Side-chain replacements in a minibinder against a DUF2007 domain

The target, a DUF2007 domain-containing protein from a Chitinophagaceae bacterium: MEKDWVMVYKTKSPFEAELVKGMLKENEIESVIINQRDSSYGVFGEAYVYVYKDFSEKALQLIQETETQ

The starting binder, a helical design of 88 residues: MPKIELSPEEMKALKRRATREMIRLIRRIVESDLDVEERVEELIREGRAILRELSRYKDTAGEFRFLSDILRRIAEELRELLAEIRAQ

Modelled complex:
């Protein structure tokens, strides 16, 4: 069965995406980062974190808890 | 000095808090009006504070290394940017 990937996080720094991916992994949620960086300066650039749809509600909850606490 | 031991759930909460503080630091650095040297100074000062708090607890070496690596990589990229600006 194919699984759908959905975006759960969007950021202007690829390093934030790495931090979110690490947090999701700690909670048993696999994710992939899509990085739309055009420049040699990796600190800047749009990045997106995707998870399997089945985990999207939990991933969003974890991200929101991280941002509000 | 003995390190504080945490339950598994307390450890997860500590790691989430450290992640949040690191994300907020990165956003502040990225969105700042500060010049590049000042951004590096703030990144190191505040990043080390996050790491110091984490190091008070037992079994945090993996998270410490992960966050420290991210701080180092950001600092390296900012210093490379500074060097390019100065060469113009």
């Amino acid at each position: 069965m194919e699984k759908d990937w959905v975006m759960v996080y969007k950021t202007k720094s690829p390093f934030e995406a790495e931090l979110v991916k690490g947090m999701l992994k700690e909670n048993e949620i696999e994710s992939v980062i899509i990085n739309q960086r055009d420049s040699s300066y990796g600190v800047f650039g749009e990045a997106y974190v995707y998870v399997y749809k089945d985990f999207s509600e939990k991933a969003l909850q974890l991200i929101q808890e991280t941002e509000t606490q | 000095m003995p390190k504080i031991e945490l339950s598994p759930e307390e450890m997860k909460a500590l790691k989430r808090r450290a992640t949040r503080e690191m994300i907020r630091l990165i956003r502040r650095i990225v969105e700042s009006d500060l010049d590049v040297e000042e951004r590096v100074e703030e990144l190191i000062r505040e990043g080390r504070a996050i790491l110091r708090e984490l190091s008070r607890y037992k079994d945090t070496a993996g998270e410490f290394r992960f966050l420290s690596d991210i701080l180092r990589r950001i600092a390296e990229e900012l210093r490379e940017l500074l060097a390019e600006i100065r060469a113009q």

The site on the target includes a helix bearing F15, E16, E18, L19 and E26, a loop running from Y41 to F44, the strand residue Y9, and the tail around T66 to Q69. The binder meets it with helices 1 and 3. All structures and binding effects here come from prediction, so they are plausible guesses rather than measurements. Each round alters the parent sequence, meaning the best design so far, and is compared with it.

Round 1 makes the replacements R27L and E77F, and the variant scores far below the parent. In the parent, binder R27 on helix 1 hydrogen-bonds to target Y9 and forms salt bridges with E16 and E67. Binder E77 on helix 3 lies against target F15 and hydrogen-bonds to the backbone of G42 and V43. Neither new side chain can supply these polar bonds. The variant cannot be placed reliably on the target, and the loss cannot be assigned to either replacement alone.

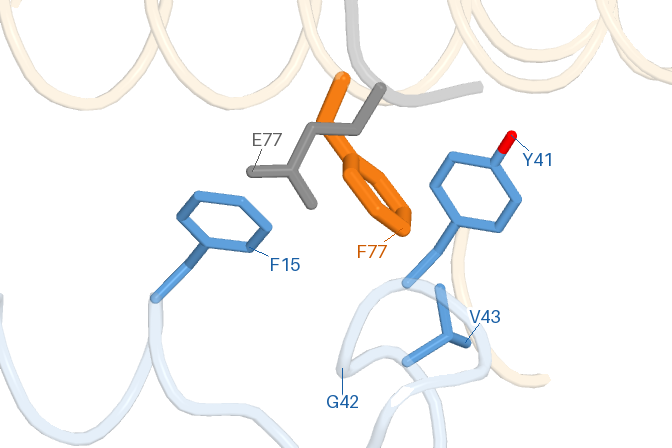
E77F near target F15, Y41, G42 and V43, with the old side chain in gray, the new one in orange and target residues in blue. Here and below, any dashes link polar atoms that lie close in one sampled model; the text goes by what most predictions agree on, which may be fewer bonds.

Round 2 tries V30T and E77L, and predicted binding is essentially unchanged. Binder position 30 loses its contact with target F44. L77 gives up the backbone hydrogen bonds but rests against target F15 and V43, while binder I74 loses V43. Nonpolar packing may offset the missing bonds. The parent stays.

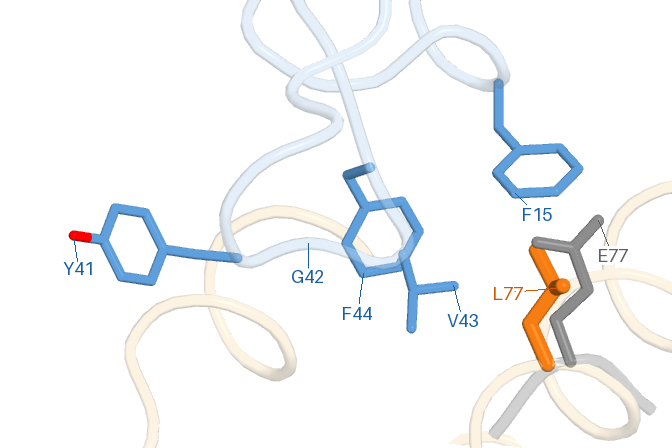
E77L with target F15 and the loop from Y41 to F44.

In round 3, K15A with E77S is predicted to impair binding severely. Alanine removes the helix 1 salt bridge to target E26, and serine is probably too short to reach the loop backbone as glutamate does. No dependable pose emerges, so these explanations rest on the parent's contacts.

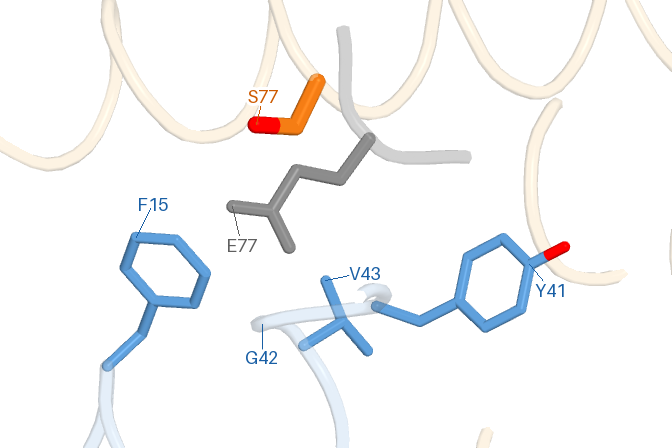
E77S, with the variant laid onto the earlier design's pose, beside target F15, Y41, G42 and V43.

Round 4 introduces E80R and L81M on helix 3, and the pair outperforms the parent in silico. Binder E80 has no stable contact, and R80 only grazes target S40 and Y41. Where L81 touches target Y41, M81 reaches both Y41 and F44, suggesting that a longer, flexible side chain suits these rings. Binder T19 also gains target T66, though E77 loses its bond to V43. Both replacements enter the parent sequence.

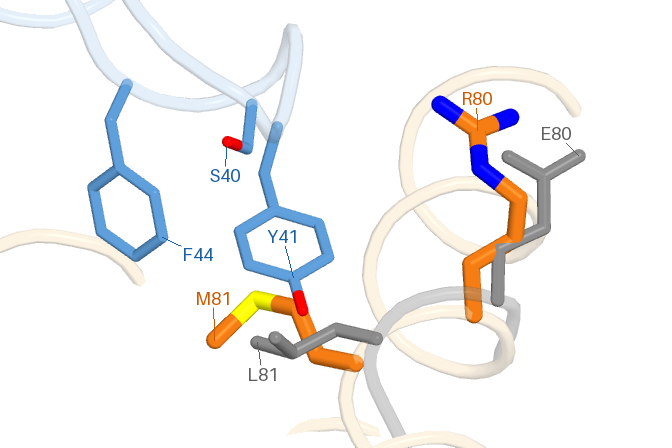
L81M and E80R beside target S40, Y41 and F44.

Round 5, R73M with E84K, is computed to be strongly unfavorable. Binder R73 lies along target F15 and pairs with E18, and methionine could preserve only the nonpolar part of that role. Binder E84 hydrogen-bonds to target Y41, and lysine reverses its charge. Either change could matter, and the variant has no trustworthy pose to inspect.

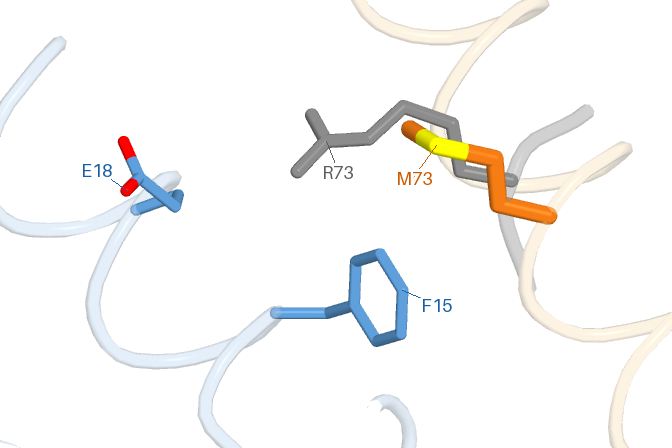
R73M next to target F15 and E18.

With E77L and R80W in round 6, predicted binding is much weaker. L77 again trades hydrogen bonding to the target loop for packing on F15 and V43. W80 finds no lasting partner, and binder M81 loses both target Y41 and F44. Since E77L is part of a neutral pair in round 2, the bulky tryptophan may be responsible, although the parent also differs.

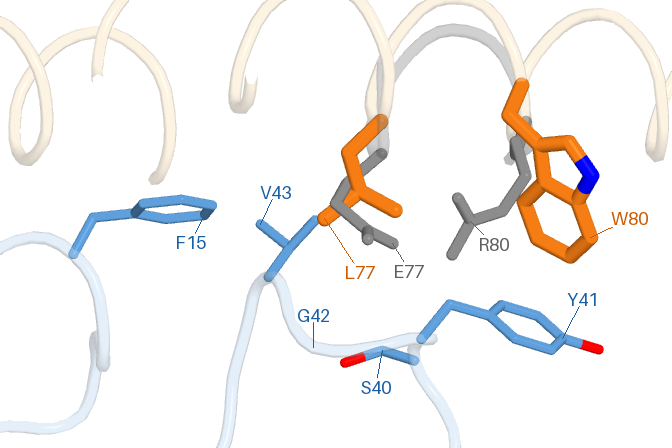
E77L and R80W with target F15 and the stretch from S40 to V43.

Round 7 combines R20L with the reversion M81L and scores below the parent. Binder R20 on helix 1 lies against target T66 and Q69 and hydrogen-bonds to the Q69 backbone, whereas L20 keeps only T66. L81 holds target Y41 but lets go of F44. Binder R24 gains backbone bonds to target E65 and T68, apparently too little to make up for these losses and that of the binder K15 salt bridge.

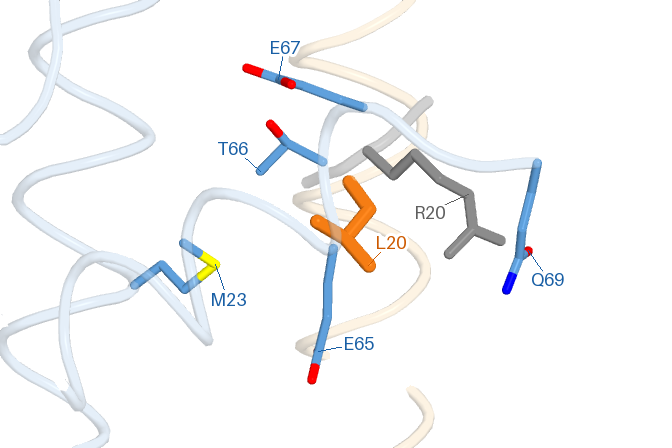
R20L among target M23, E65, T66, E67 and Q69.

In round 8, R24H and E77T underperform badly in silico. Binder position 24 only brushes target E67 with either side chain. T77 touches target F15 but has no bond to G42, and binder I70 and R73 both lose their packing on F15. A short, branched residue at 77 may seat helix 3 poorly, though its effect is not isolated.

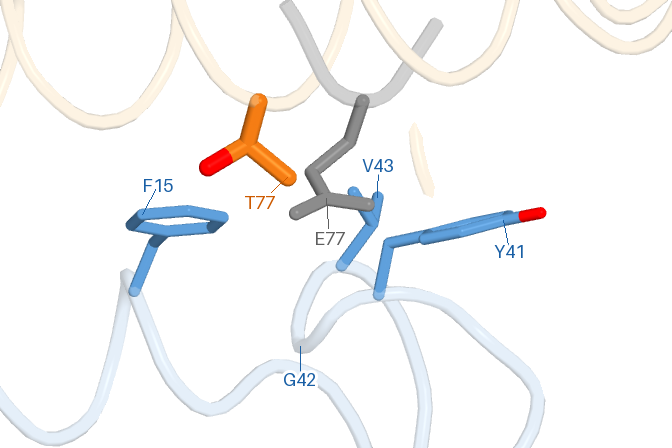
E77T near target F15, Y41, G42 and V43.

Round 9 pairs R20L with R27N, which is predicted to impair binding greatly. L20 lies against target T66, E67 and Q69 without the backbone bond. N27 scarcely reaches target E16, and the bond to Y9 and the salt bridges disappear. The fall is larger than with R20L in round 7, suggesting that this acidic patch needs the length and charge of R27.

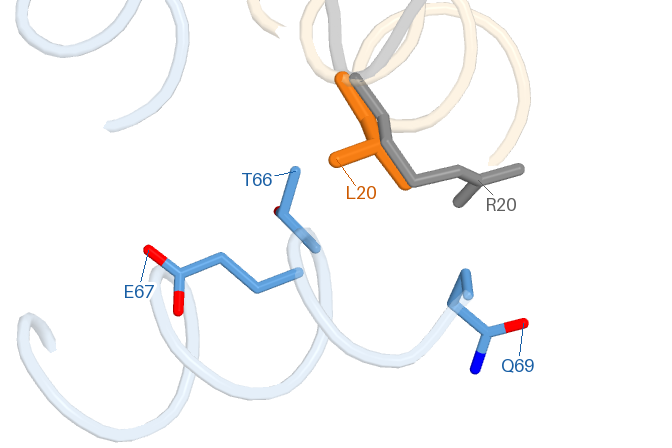
R20L beside target T66, E67 and Q69.

Round 10 makes I70L and L78N on helix 3, and the result is computed to be highly unfavorable. Binder I70 fits against target F15 and L19, while binder L78 has only marginal contact with V43. Leucine changes the shape at 70, and a polar asparagine at 78 might disturb the binder's own packing. With no reliable pose, the cause stays open.

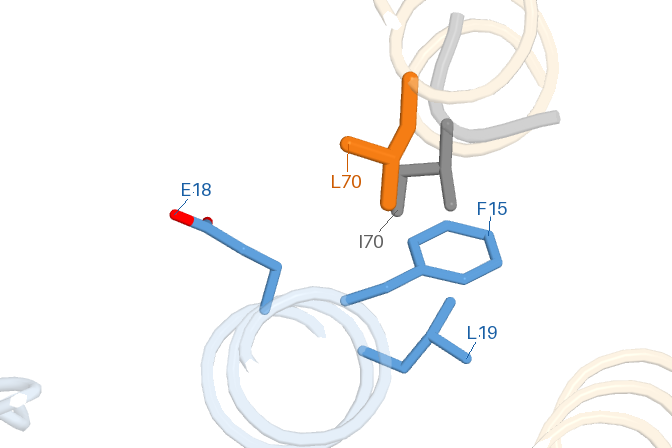
I70L with target F15, E18 and L19.

E31Y and R39V, in round 11, score level with the parent. Y31 on helix 1 settles against target K12, which glutamate barely reaches, and V39 on helix 2 drops a faint contact with target F44. These peripheral changes bring no net predicted gain and are not carried forward.

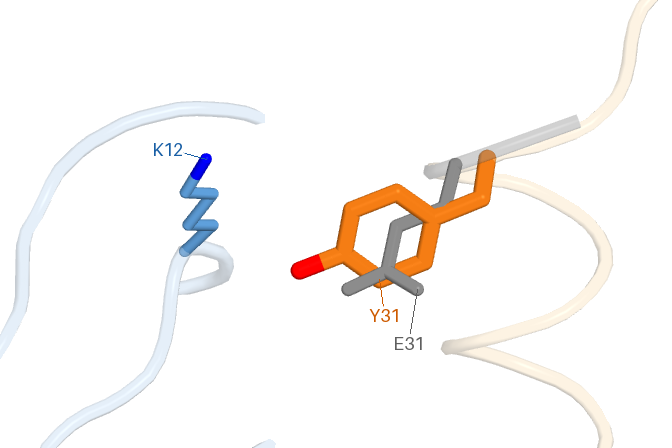
E31Y next to target K12.

Round 12 enlarges adjacent helix 1 residues with M22F and I23W, and predicted binding is far weaker. Binder I23 sits on target E16 and L19. W23 keeps these, hydrogen-bonds to Y9, and spreads onto V20, I63, T66 and E67. However, F22 nearly loses the contact that M22 has with target L19, and on helix 3, E77 loses target G42 and M81 loses F44. The added bulk may shift the binder away from the loop, outweighing the local gains.

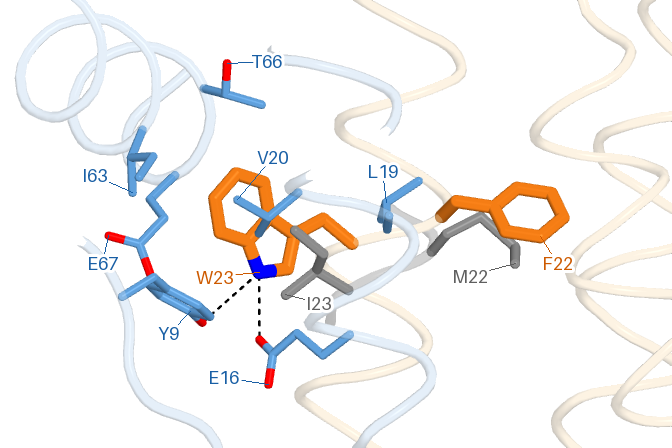
I23W and M22F among target Y9, E16, L19, V20, I63, T66 and E67.

In round 13, R20Q with E31N underperforms the parent in silico. Q20 hydrogen-bonds to the backbone of target T66 instead of Q69, and N31 loses the light touch on target K12. Like leucine, glutamine lacks the reach and charge of arginine, which may be what the target's tail favors.

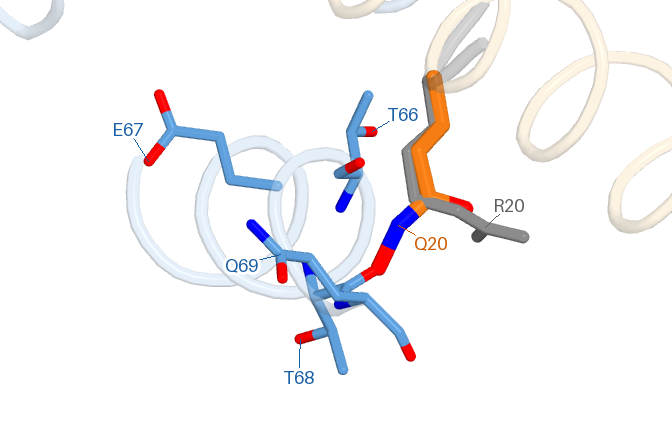
R20Q beside the target stretch from T66 to Q69.

Round 14 brings E77D and R80I, and the pair is predicted to improve binding. The parent's E77 bonds only to target G42, while D77 packs against both G42 and V43 and hydrogen-bonds to the backbone of each. The shorter acid seems to place its carboxylate well against the loop's amides. I80 just skims target Y41, so contacts say little about its share. Both replacements join the parent sequence.

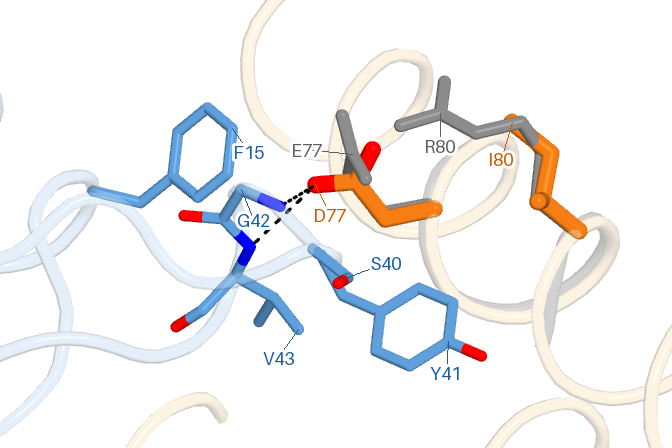
E77D and R80I with target F15, S40, Y41, G42 and V43.

Round 15 tests M81K and E84A, which score well below the new parent, by a large margin. K81 keeps target F44 but loses Y41, and A84 gives up both its packing and its hydrogen bond to that tyrosine. Binder D77 also loses its bond to target G42. The looser hold on the loop probably outweighs a new salt bridge from binder K12 to target E28.

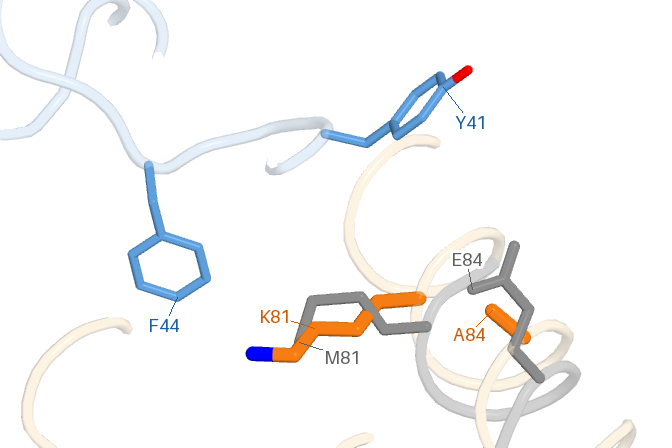
M81K and E84A near target Y41 and F44.

In round 16, E41D and I74V are computed to be very unfavorable. Binder position 41 on helix 2 has no steady partner before or after, and V74 still touches target F15 and V43, as I74 does. Binder T19 moves from target T66 to L19. Valine may fill the space less snugly, but the contacts do not explain so large a drop.

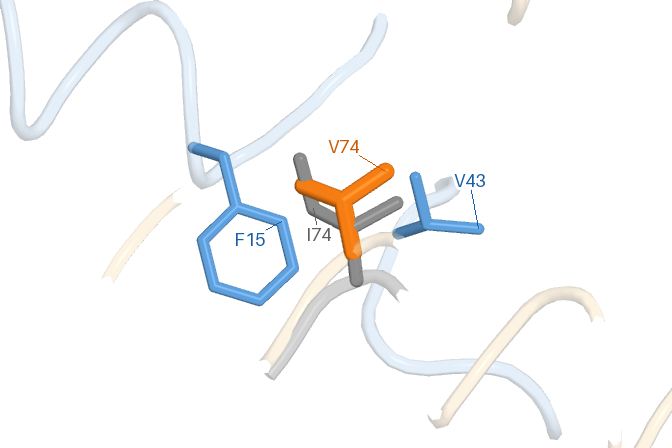
I74V beside target F15 and V43.

With R16L and E63K in round 17, predicted binding is again much weaker. Binder R16 on helix 1 lies against target E65 and T66, whereas L16 turns to M23, and binder T19 also loses T66. Binder position 63 makes no stable contact in either form. Helix 1 may sit less well against the tail, though the charge reversal could also contribute.

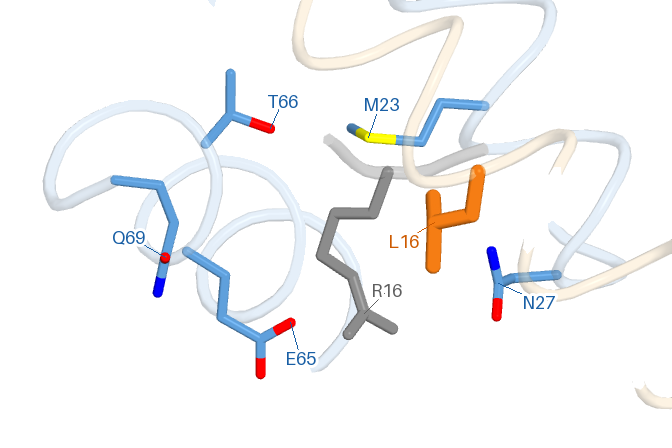
R16L among target M23, N27, E65, T66 and Q69.

The best design overall is the round 14 sequence: MPKIELSPEEMKALKRRATREMIRLIRRIVESDLDVEERVEELIREGRAILRELSRYKDTAGEFRFLSDILRRIAEDLRIMLAEIRAQ

It differs from the start by E77D, E80I and L81M, scores far above it, and has a confidently modelled interface.

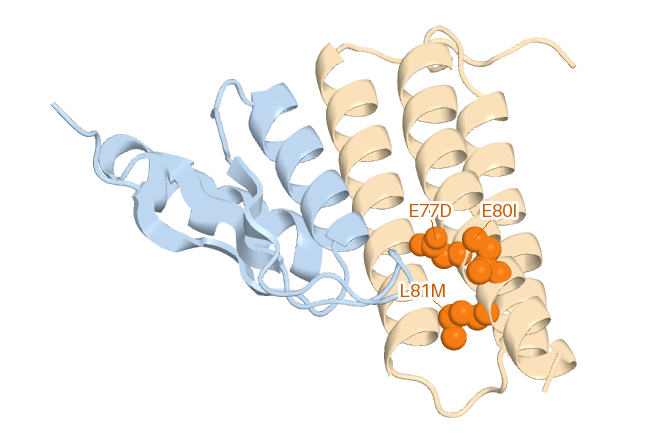
The whole final complex, with the target in pale blue, the binder in pale orange and the side chains that differ from the start as orange spheres.

The predictions favor a binder with a closely fitted nonpolar center and polar anchors around it, though the paired replacements leave each position's share uncertain. Binder M22, I23, I26, F66, I70 and I74 cover target F15 and L19, and V30 meets F44. At the target loop, the favored set is aspartate at binder 77 for the G42 and V43 backbone, methionine at 81 for Y41 and F44, and glutamate at 84 to hydrogen-bond to Y41.

Long, positive binder side chains suit the rest of the site: R27 for target Y9, E16 and E67, R73 for E18, K15 for E26, and R16 and R20 for the tail. The predictions argue against shortening or neutralizing these, placing large aromatics at binder 22, 23 or 80, using serine or threonine at 77, and assuming that conservative swaps at 70 or 74 are harmless. Added contacts on one helix are not expected to help if they cost the other its hold on the loop.